Mutating a minibinder against a DUF433 domain-containing protein

This site on the DUF433 domain-containing protein posed a problem of mixed chemistry. Its helices presented isoleucine, leucine and tyrosine side chains among acidic groups, while nearby loops carried arginines. An 81-residue helical binder had to cover the nonpolar surface and accommodate charges of both signs. All structures and binding effects described here were computed, not measured.

Target sequence: MGVKFSKQAMQTITDIGTLIVSTPGTCGGRPRIAGHRITVHNIVIDFNTGMKPEEIVVQRPQLMLAQVYAALAYYYANKEVIDTEIAAEIEEYDRLEAEYTAKRQ

Starting binder sequence: MLSLEEKRKIARRFFERVKDFLRFAIMEGDDDLTENYRSFSFRRLGKLMEEEGVTDEEIISLARTFLDEYHAKVVKEKFGR

Co-folded model of the target and the binder:
Amino acid sequence: MGVKFSKQAMQTITDIGTLIVSTPGTCGGRPRIAGHRITVHNIVIDFNTGMKPEEIVVQRPQLMLAQVYAALAYYYANKEVIDTEIAAEIEEYDRLEAEYTAKRQ
Amino acid sequence: MLSLEEKRKIARRFFERVKDFLRFAIMEGDDDLTENYRSFSFRRLGKLMEEEGVTDEEIISLARTFLDEYHAKVVKEKFGR
């Protein structure tokens, strides 16, 4: 009686661990959503600006909500490393912007 | 109190302040980082609105939408897709 009725659910159960992948040469090898060039870092930056996961999906309609939550779960499992990497990328982006502005003077 | 038209004008002004650098980053930067540039432009946009006291969620959402649509346009221009 028990598990026999759940055969259909088990047939399509997603392994959450497959939603986030790292591929050398793609997005600098950063963890990303499988099938997309959208990194965990991208999702975290959007989330830290105050966007809820549902709002992130509205802004990125190619994504499923499960993928956004998987990226956030990956982030919280690796928070110190990812926070450090994001801070460094922001500093580099800000430096690039200053260079751009100076070249326009 | 503010009409949608007025909110769109405010949102567009913030978008206009960040769009040219986003285009520069996409055109001159690393092709693998185009989504990173979008995310960082969202961060920059949010900081500008915060610094000027803009808290209206509809204005913020409109500005993000303008920037996202522009990012897609520039990516299509560069990569032909």
């Amino acid at each position: 009686m028990g598990v026999k009725f759940s055969k259909q659910a088990m047939q399509t159960i997603t392994d959450i661990g497959t939603l986030i992948v790292s591929t050398p040469g793609t997005c600098g090898g950063r963890p990303r959503i499988a099938g997309h060039r959208i990194t965990v870092h991208n999702i975290v930056i959007d989330f830290n600006t105050g966007m809820k996961p549902e709002e992130i999906v509205v802004q990125r309609p190619q994504l499923m909500l499960a993928q956004v939550y998987a990226a956030l779960a990956y982030y919280y499992a690796n928070k110190e490393v990812i926070d450090t990497e994001i801070a460094a990328e922001i500093e580099e982006y800000d430096r690039l912007e200053a260079e751009y502005t100076a070249k326009r003077q | 109190m503010l009409s949608l038209e007025e909110k769109r004008k405010i949102a567009r002004r913030f978008f206009e302040r960040v769009k040219d650098f986003l285009r520069f980053a996409i055109m001159e930067g690393d092709d693998d980082l185009t989504e990173n540039y979008r995310s960082f432009s969202f961060r920059r946009l949010g900081k500008l609105m915060e610094e000027e006291g803009v808290t209206d969620e509809e204005i913020i959402s409109l500005a993000r939408t303008f920037l996202d649509e522009y990012h897609a346009k520039v990516v299509k221009e560069k990569f032909g897709r």

At the outset, F21 and F24 of binder helix 1 lay against target Y100, while helix 2 supplied most of the other contacts. Each variant was built on, and compared with, the best design up to that point, called the parent sequence.

1. The R38L variant was predicted to bind the target far better. In helix 2, R38 had formed a salt bridge with target D46 and a hydrogen bond to the Q59 backbone, but it also sat near the positive charge of target R60. Leucine gave up those bonds and only grazed R60, while binder F24 and Y37 gained contacts elsewhere. Relief of the repulsion may have outweighed the lost bonds. This variant became the parent sequence.

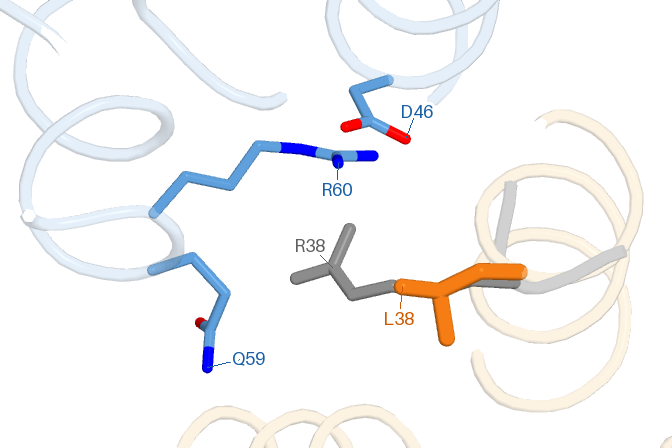
R38L with target D46, Q59 and R60, showing the old side chain in gray, the new one in orange and target residues in blue. Only one of the repeated predictions is pictured each time, with dashes for its possible hydrogen bonds; only those that persist from model to model count as bonds in the text.

2. What D20E and R81Q did together was reduce predicted binding. Position 20 in helix 1 stayed at the fringe of target Y100. In a binder loop, R81 had rested against target R37 despite their like charges, whereas glutamine found no steady partner. Binder R43 also lost contact with target T49. Removing a like-charge pair was perhaps not worth the lost packing here.

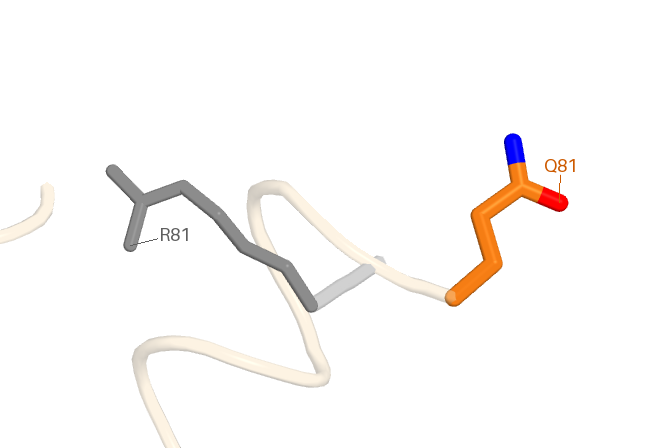
R81Q, with the old binder laid onto the new pose and no target residue near enough to draw.

3. Once Y37M was made, the modelled binder gripped the target more loosely than the parent sequence did. The helix 2 tyrosine had spanned target Y93 and L96, but methionine reached only Y93. A broad, rigid ring probably covered this patch better than a flexible chain.

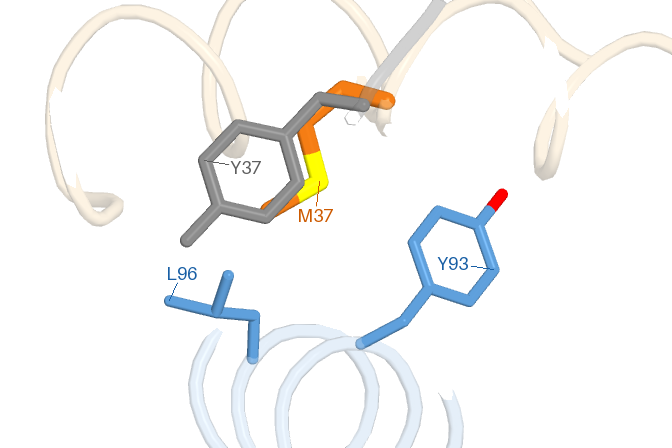
Y37M with target Y93 and L96.

4. The variant carrying F21K and E35Q was predicted to associate far less readily than the parent sequence. F21 had nestled among target Y93, L96, E97 and Y100. Lysine added a salt bridge to E97 but let go of Y93 and L96. In helix 2, E35Q exchanged a salt bridge with target R37 and a backbone hydrogen bond to target N42 for a hydrogen bond to target R60. Lost nonpolar contact, the lost acid or both could have been responsible.

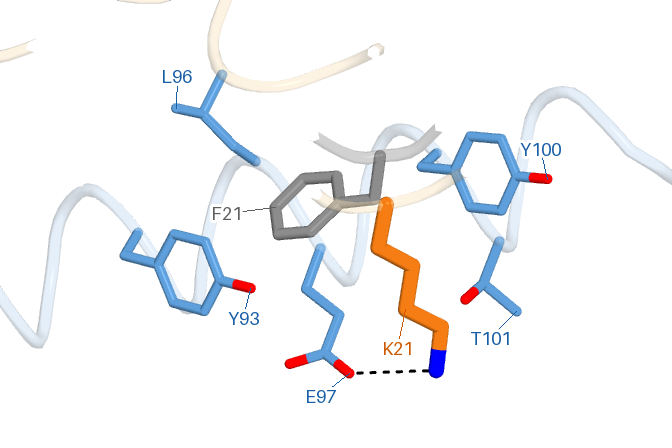
F21K with target Y93, L96, E97, Y100 and T101.

5. As for F24N, the computed binding was looser. The helix 1 ring had touched target L96, E99, Y100 and K103. Asparagine kept Y100 and hydrogen-bonded to the L96 backbone, but neighbouring binder F21 lost its hold on target Y93 and L96. This suggested that F24 both covered surface and helped seat F21.

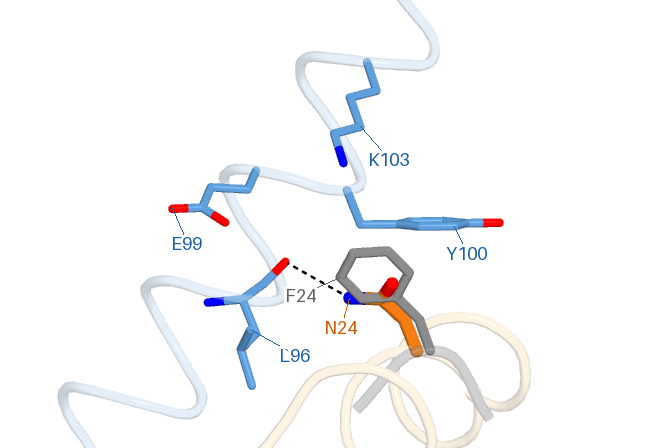
F24N with target L96, E99, Y100 and K103.

6. The variant with N36K and F40Y, both in helix 2, bound far worse in the prediction. N36 had hydrogen-bonded to target T39, N42 and E89, whereas lysine engaged only E89, through a salt bridge. Y40 kept the contacts of F40 with target I45, E89, I90 and Y93 and added a hydrogen bond to E89. The loss of the N36 bonds or crowding by the new hydroxyl may have been costly, but the mutations were not tested apart.

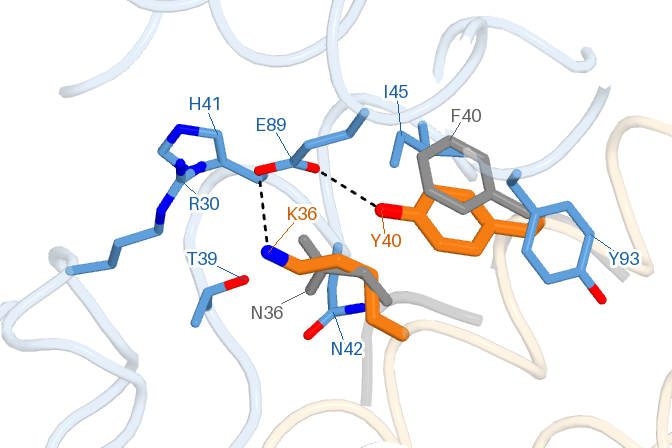
F40Y and N36K with target residues including T39, N42, I45, E89 and Y93.

7. The effect of L33K with S61H was to reduce predicted binding sharply. In helix 2, L33 had leaned on target R30 and E89, which lysine scarcely reached. In helix 3, histidine gained contact with target V58 and a hydrogen bond to Q59. Placing a positive charge near target R30 was a plausible liability, although a cost from the histidine could not be excluded.

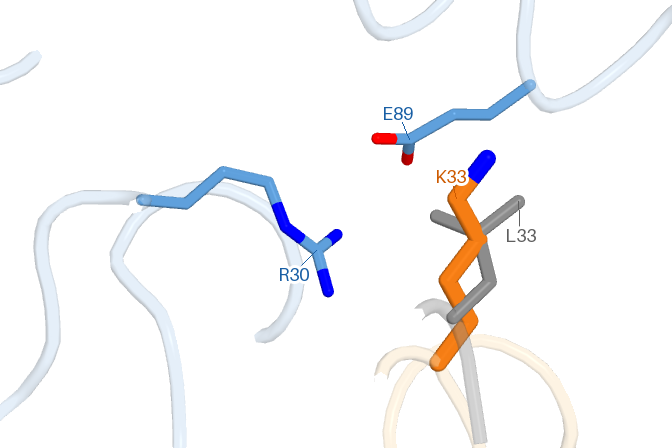
L33K with target R30 and E89.

8. Once D20Y and L33K were made, the binder was expected to hold the target more loosely than the parent sequence. Tyrosine at position 20 merely brushed target Y100, as aspartate had. This time K33 formed a salt bridge with target E92, again giving up the leucine's contacts with target R30 and E89. Binder E35 and S39 also lost hydrogen bonds to target N42. The result fitted a preference for leucine at position 33 without isolating it.

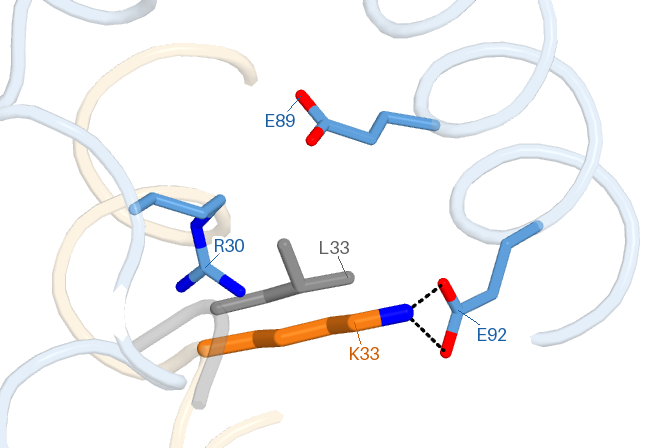
L33K with target R30, E89 and E92.

9. With L33P and S39G, the modelled binder associated far less readily than the parent sequence. Proline kept no steady target contact. Glycine erased the hydrogen bonds from S39 to target D46, R60 and the N42 backbone, along with most of its contact with I45. Both replacements also tend to destabilize helices, so helix 2 itself may have suffered.

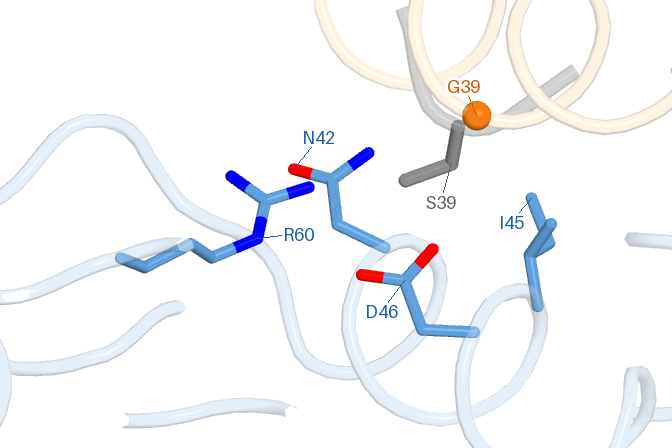
S39G with target N42, I45, D46 and R60.

10. As for F21Y with F42R, predicted binding was about that of the parent sequence. Y21 retained the contacts with target Y93, L96, E97 and Y100, suggesting that either ring suited this patch. In helix 2, F42R traded contact with target Q59 for contact with M51 and a salt bridge to D46, but brought a positive charge near target R60. Attraction and repulsion may have cancelled, and neither mutation was kept.

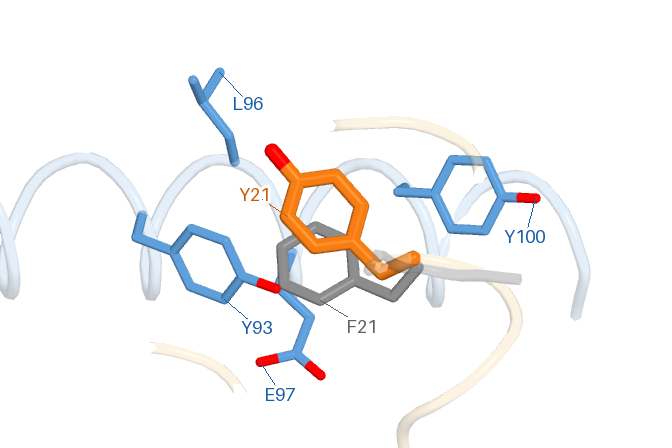
F21Y with target Y93, L96, E97 and Y100.

11. The D20L and D32Q variant was computed to bind far worse. Position 20 again made only glancing contact with target Y100. In helix 2, D32 had lain against target loop residues C27 and G28, and glutamine kept only G28. Binder N36, F42 and R44 also lost contacts. The small changes at the mutated positions did not readily explain so large a drop, though removing acids from a binder facing target arginines may have contributed.

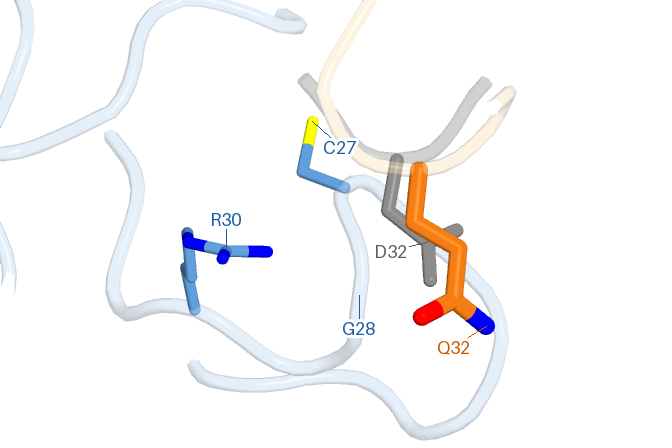
D32Q with target C27, G28 and R30.

12. What D31E and F40L did was boost predicted binding. Both lay in helix 2, where neither acid at position 31 touched the target steadily. Leucine met the same target residues as F40 had, namely I45, E89, I90 and Y93. Nearby, binder S39 gained contact with target N42, and binder S41 and R44 with target Y93. A smaller side chain may have let the helix settle better, though the credit belonged to the pair. Both mutations entered the parent sequence.

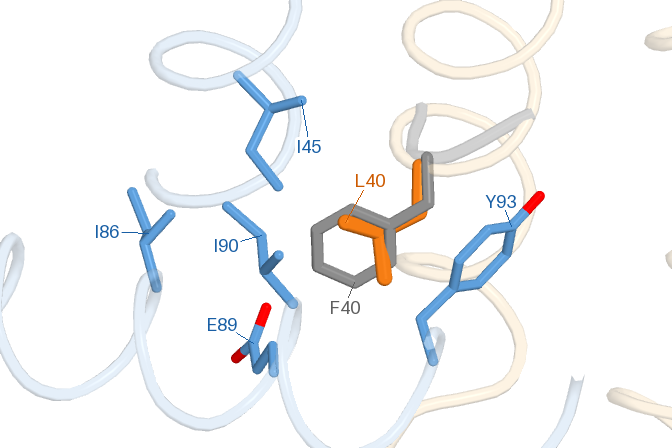
F40L with target I45, I86, E89, I90 and Y93.

13. Once N36T and D68S were made, the binder was predicted to grip more tightly than the parent sequence. Threonine kept the hydrogen bond to target N42 and dropped those to target T39 and E89, which therefore seemed dispensable. In helix 3, serine hydrogen-bonded to target Q59, which D68 had hardly touched. Binder E31 also gained a salt bridge with target R37. Either mutation could have driven the gain, and both were carried forward.

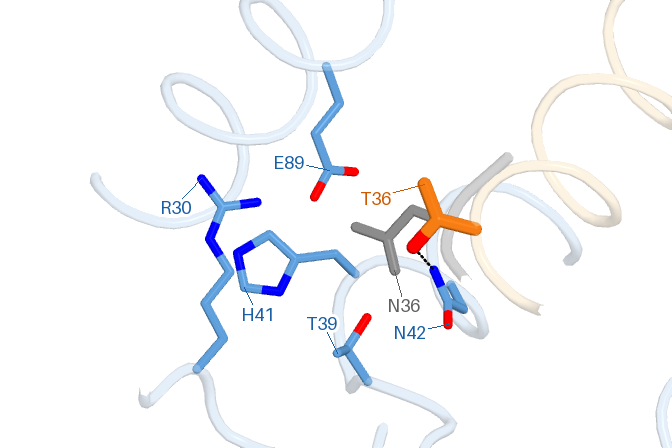
N36T with target R30, T39, H41, N42 and E89.

14. The S39E and R43H variant was expected to associate far less readily than the parent sequence. S39 had hydrogen-bonded to both target D46 and R60, as a neutral hydroxyl can. Glutamate paired with R60 but set its negative charge beside D46. Further along helix 2, histidine touched target T49 where arginine had touched I90. Together with the glycine variant, this pointed to a need for a small polar residue at position 39, although each carried a second mutation.

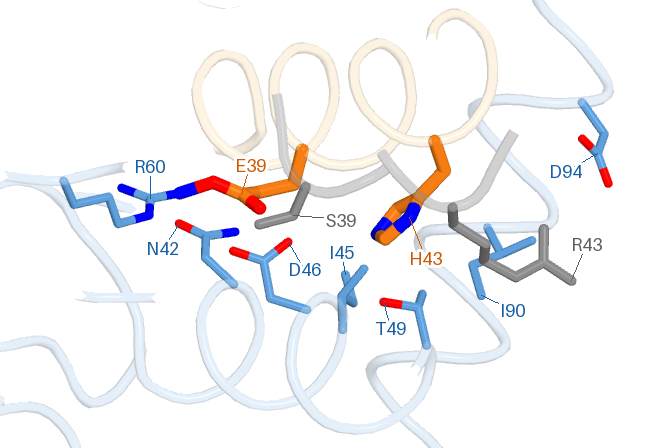
S39E and R43H with target N42, I45, D46, T49, R60, I90 and D94.

15. As for L38I with R44K, modelled binding stayed close to that of the parent sequence. Isoleucine, like leucine, only skimmed target R60. Lysine preserved the salt bridge from helix 2 to target E97 and the contact with Y93. Both mutations conserved the side-chain chemistry, which probably explained the tie. Neither was adopted.

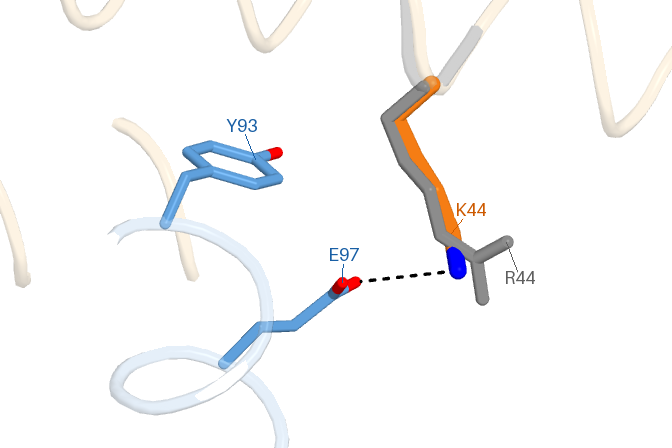
R44K with target Y93 and E97.

16. The F42H variant was predicted to bind about the same as the parent sequence. Histidine stayed against target M51 but lost Q59. Binder R64 lost its salt bridge with target E55, while binder R43 gained contact with target I45. As with the earlier arginine, position 42 appeared tolerant, and the parent sequence was retained.

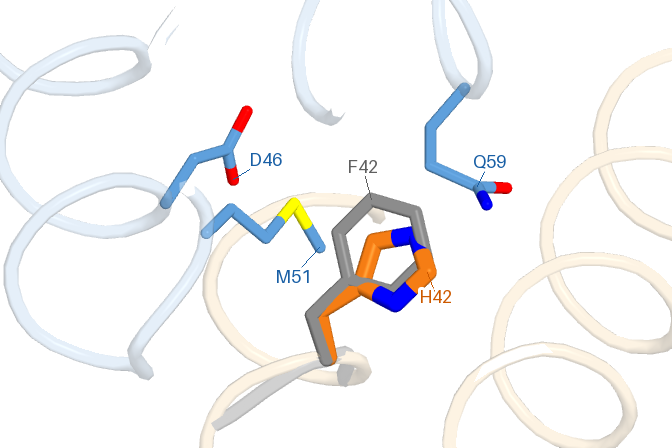
F42H with target D46, M51 and Q59.

The best design overall was variant 13, which carried D31E, N36T, R38L, F40L and D68S. It was predicted to bind far better than the starting binder, and its interface was modelled with confidence.

Final binder sequence: MLSLEEKRKIARRFFERVKDFLRFAIMEGDEDLTETYLSLSFRRLGKLMEEEGVTDEEIISLARTFLSEYHAKVVKEKFGR

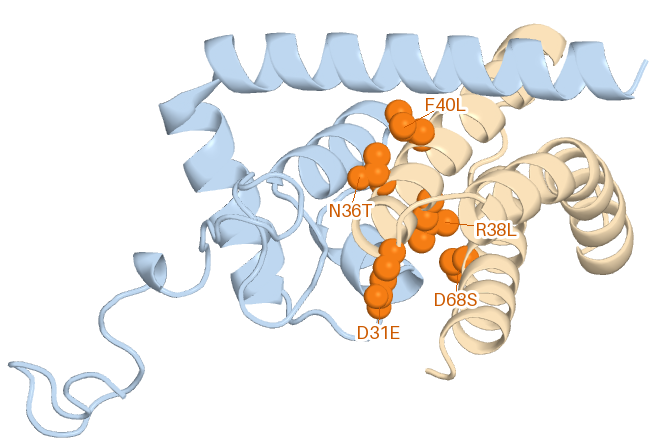
The whole final complex, with the target in pale blue, the binder in pale orange and side chains that differ from the start as orange spheres.

The predictions favored nonpolar coverage of the target helix bearing Y93, L96 and Y100. Single mutations supported aromatic rings at binder positions 24 and 37. Paired mutations suggested phenylalanine or tyrosine at 21, leucine at 40 against target I45, I90 and Y93, and leucine at 33.

Around target N42, D46 and R60, the predictions favored uncharged binder side chains: threonine at 36, serine at 39 and, most clearly, an aliphatic residue in place of arginine at 38. In the best model, binder acids at 31, 32 and 35 met target R37 and R60, a basic residue at 44 met target E97, and serine at 68 bonded to target Q59. Position 42 allowed some latitude.

The predictions argued against a positive charge at binder position 38, an acid at 39, lysine at the nonpolar contacts, and proline or glycine in helix 2, though only the first was tested alone. A new salt bridge was no assurance of better predicted binding when it displaced nonpolar contact or lay beside a like charge.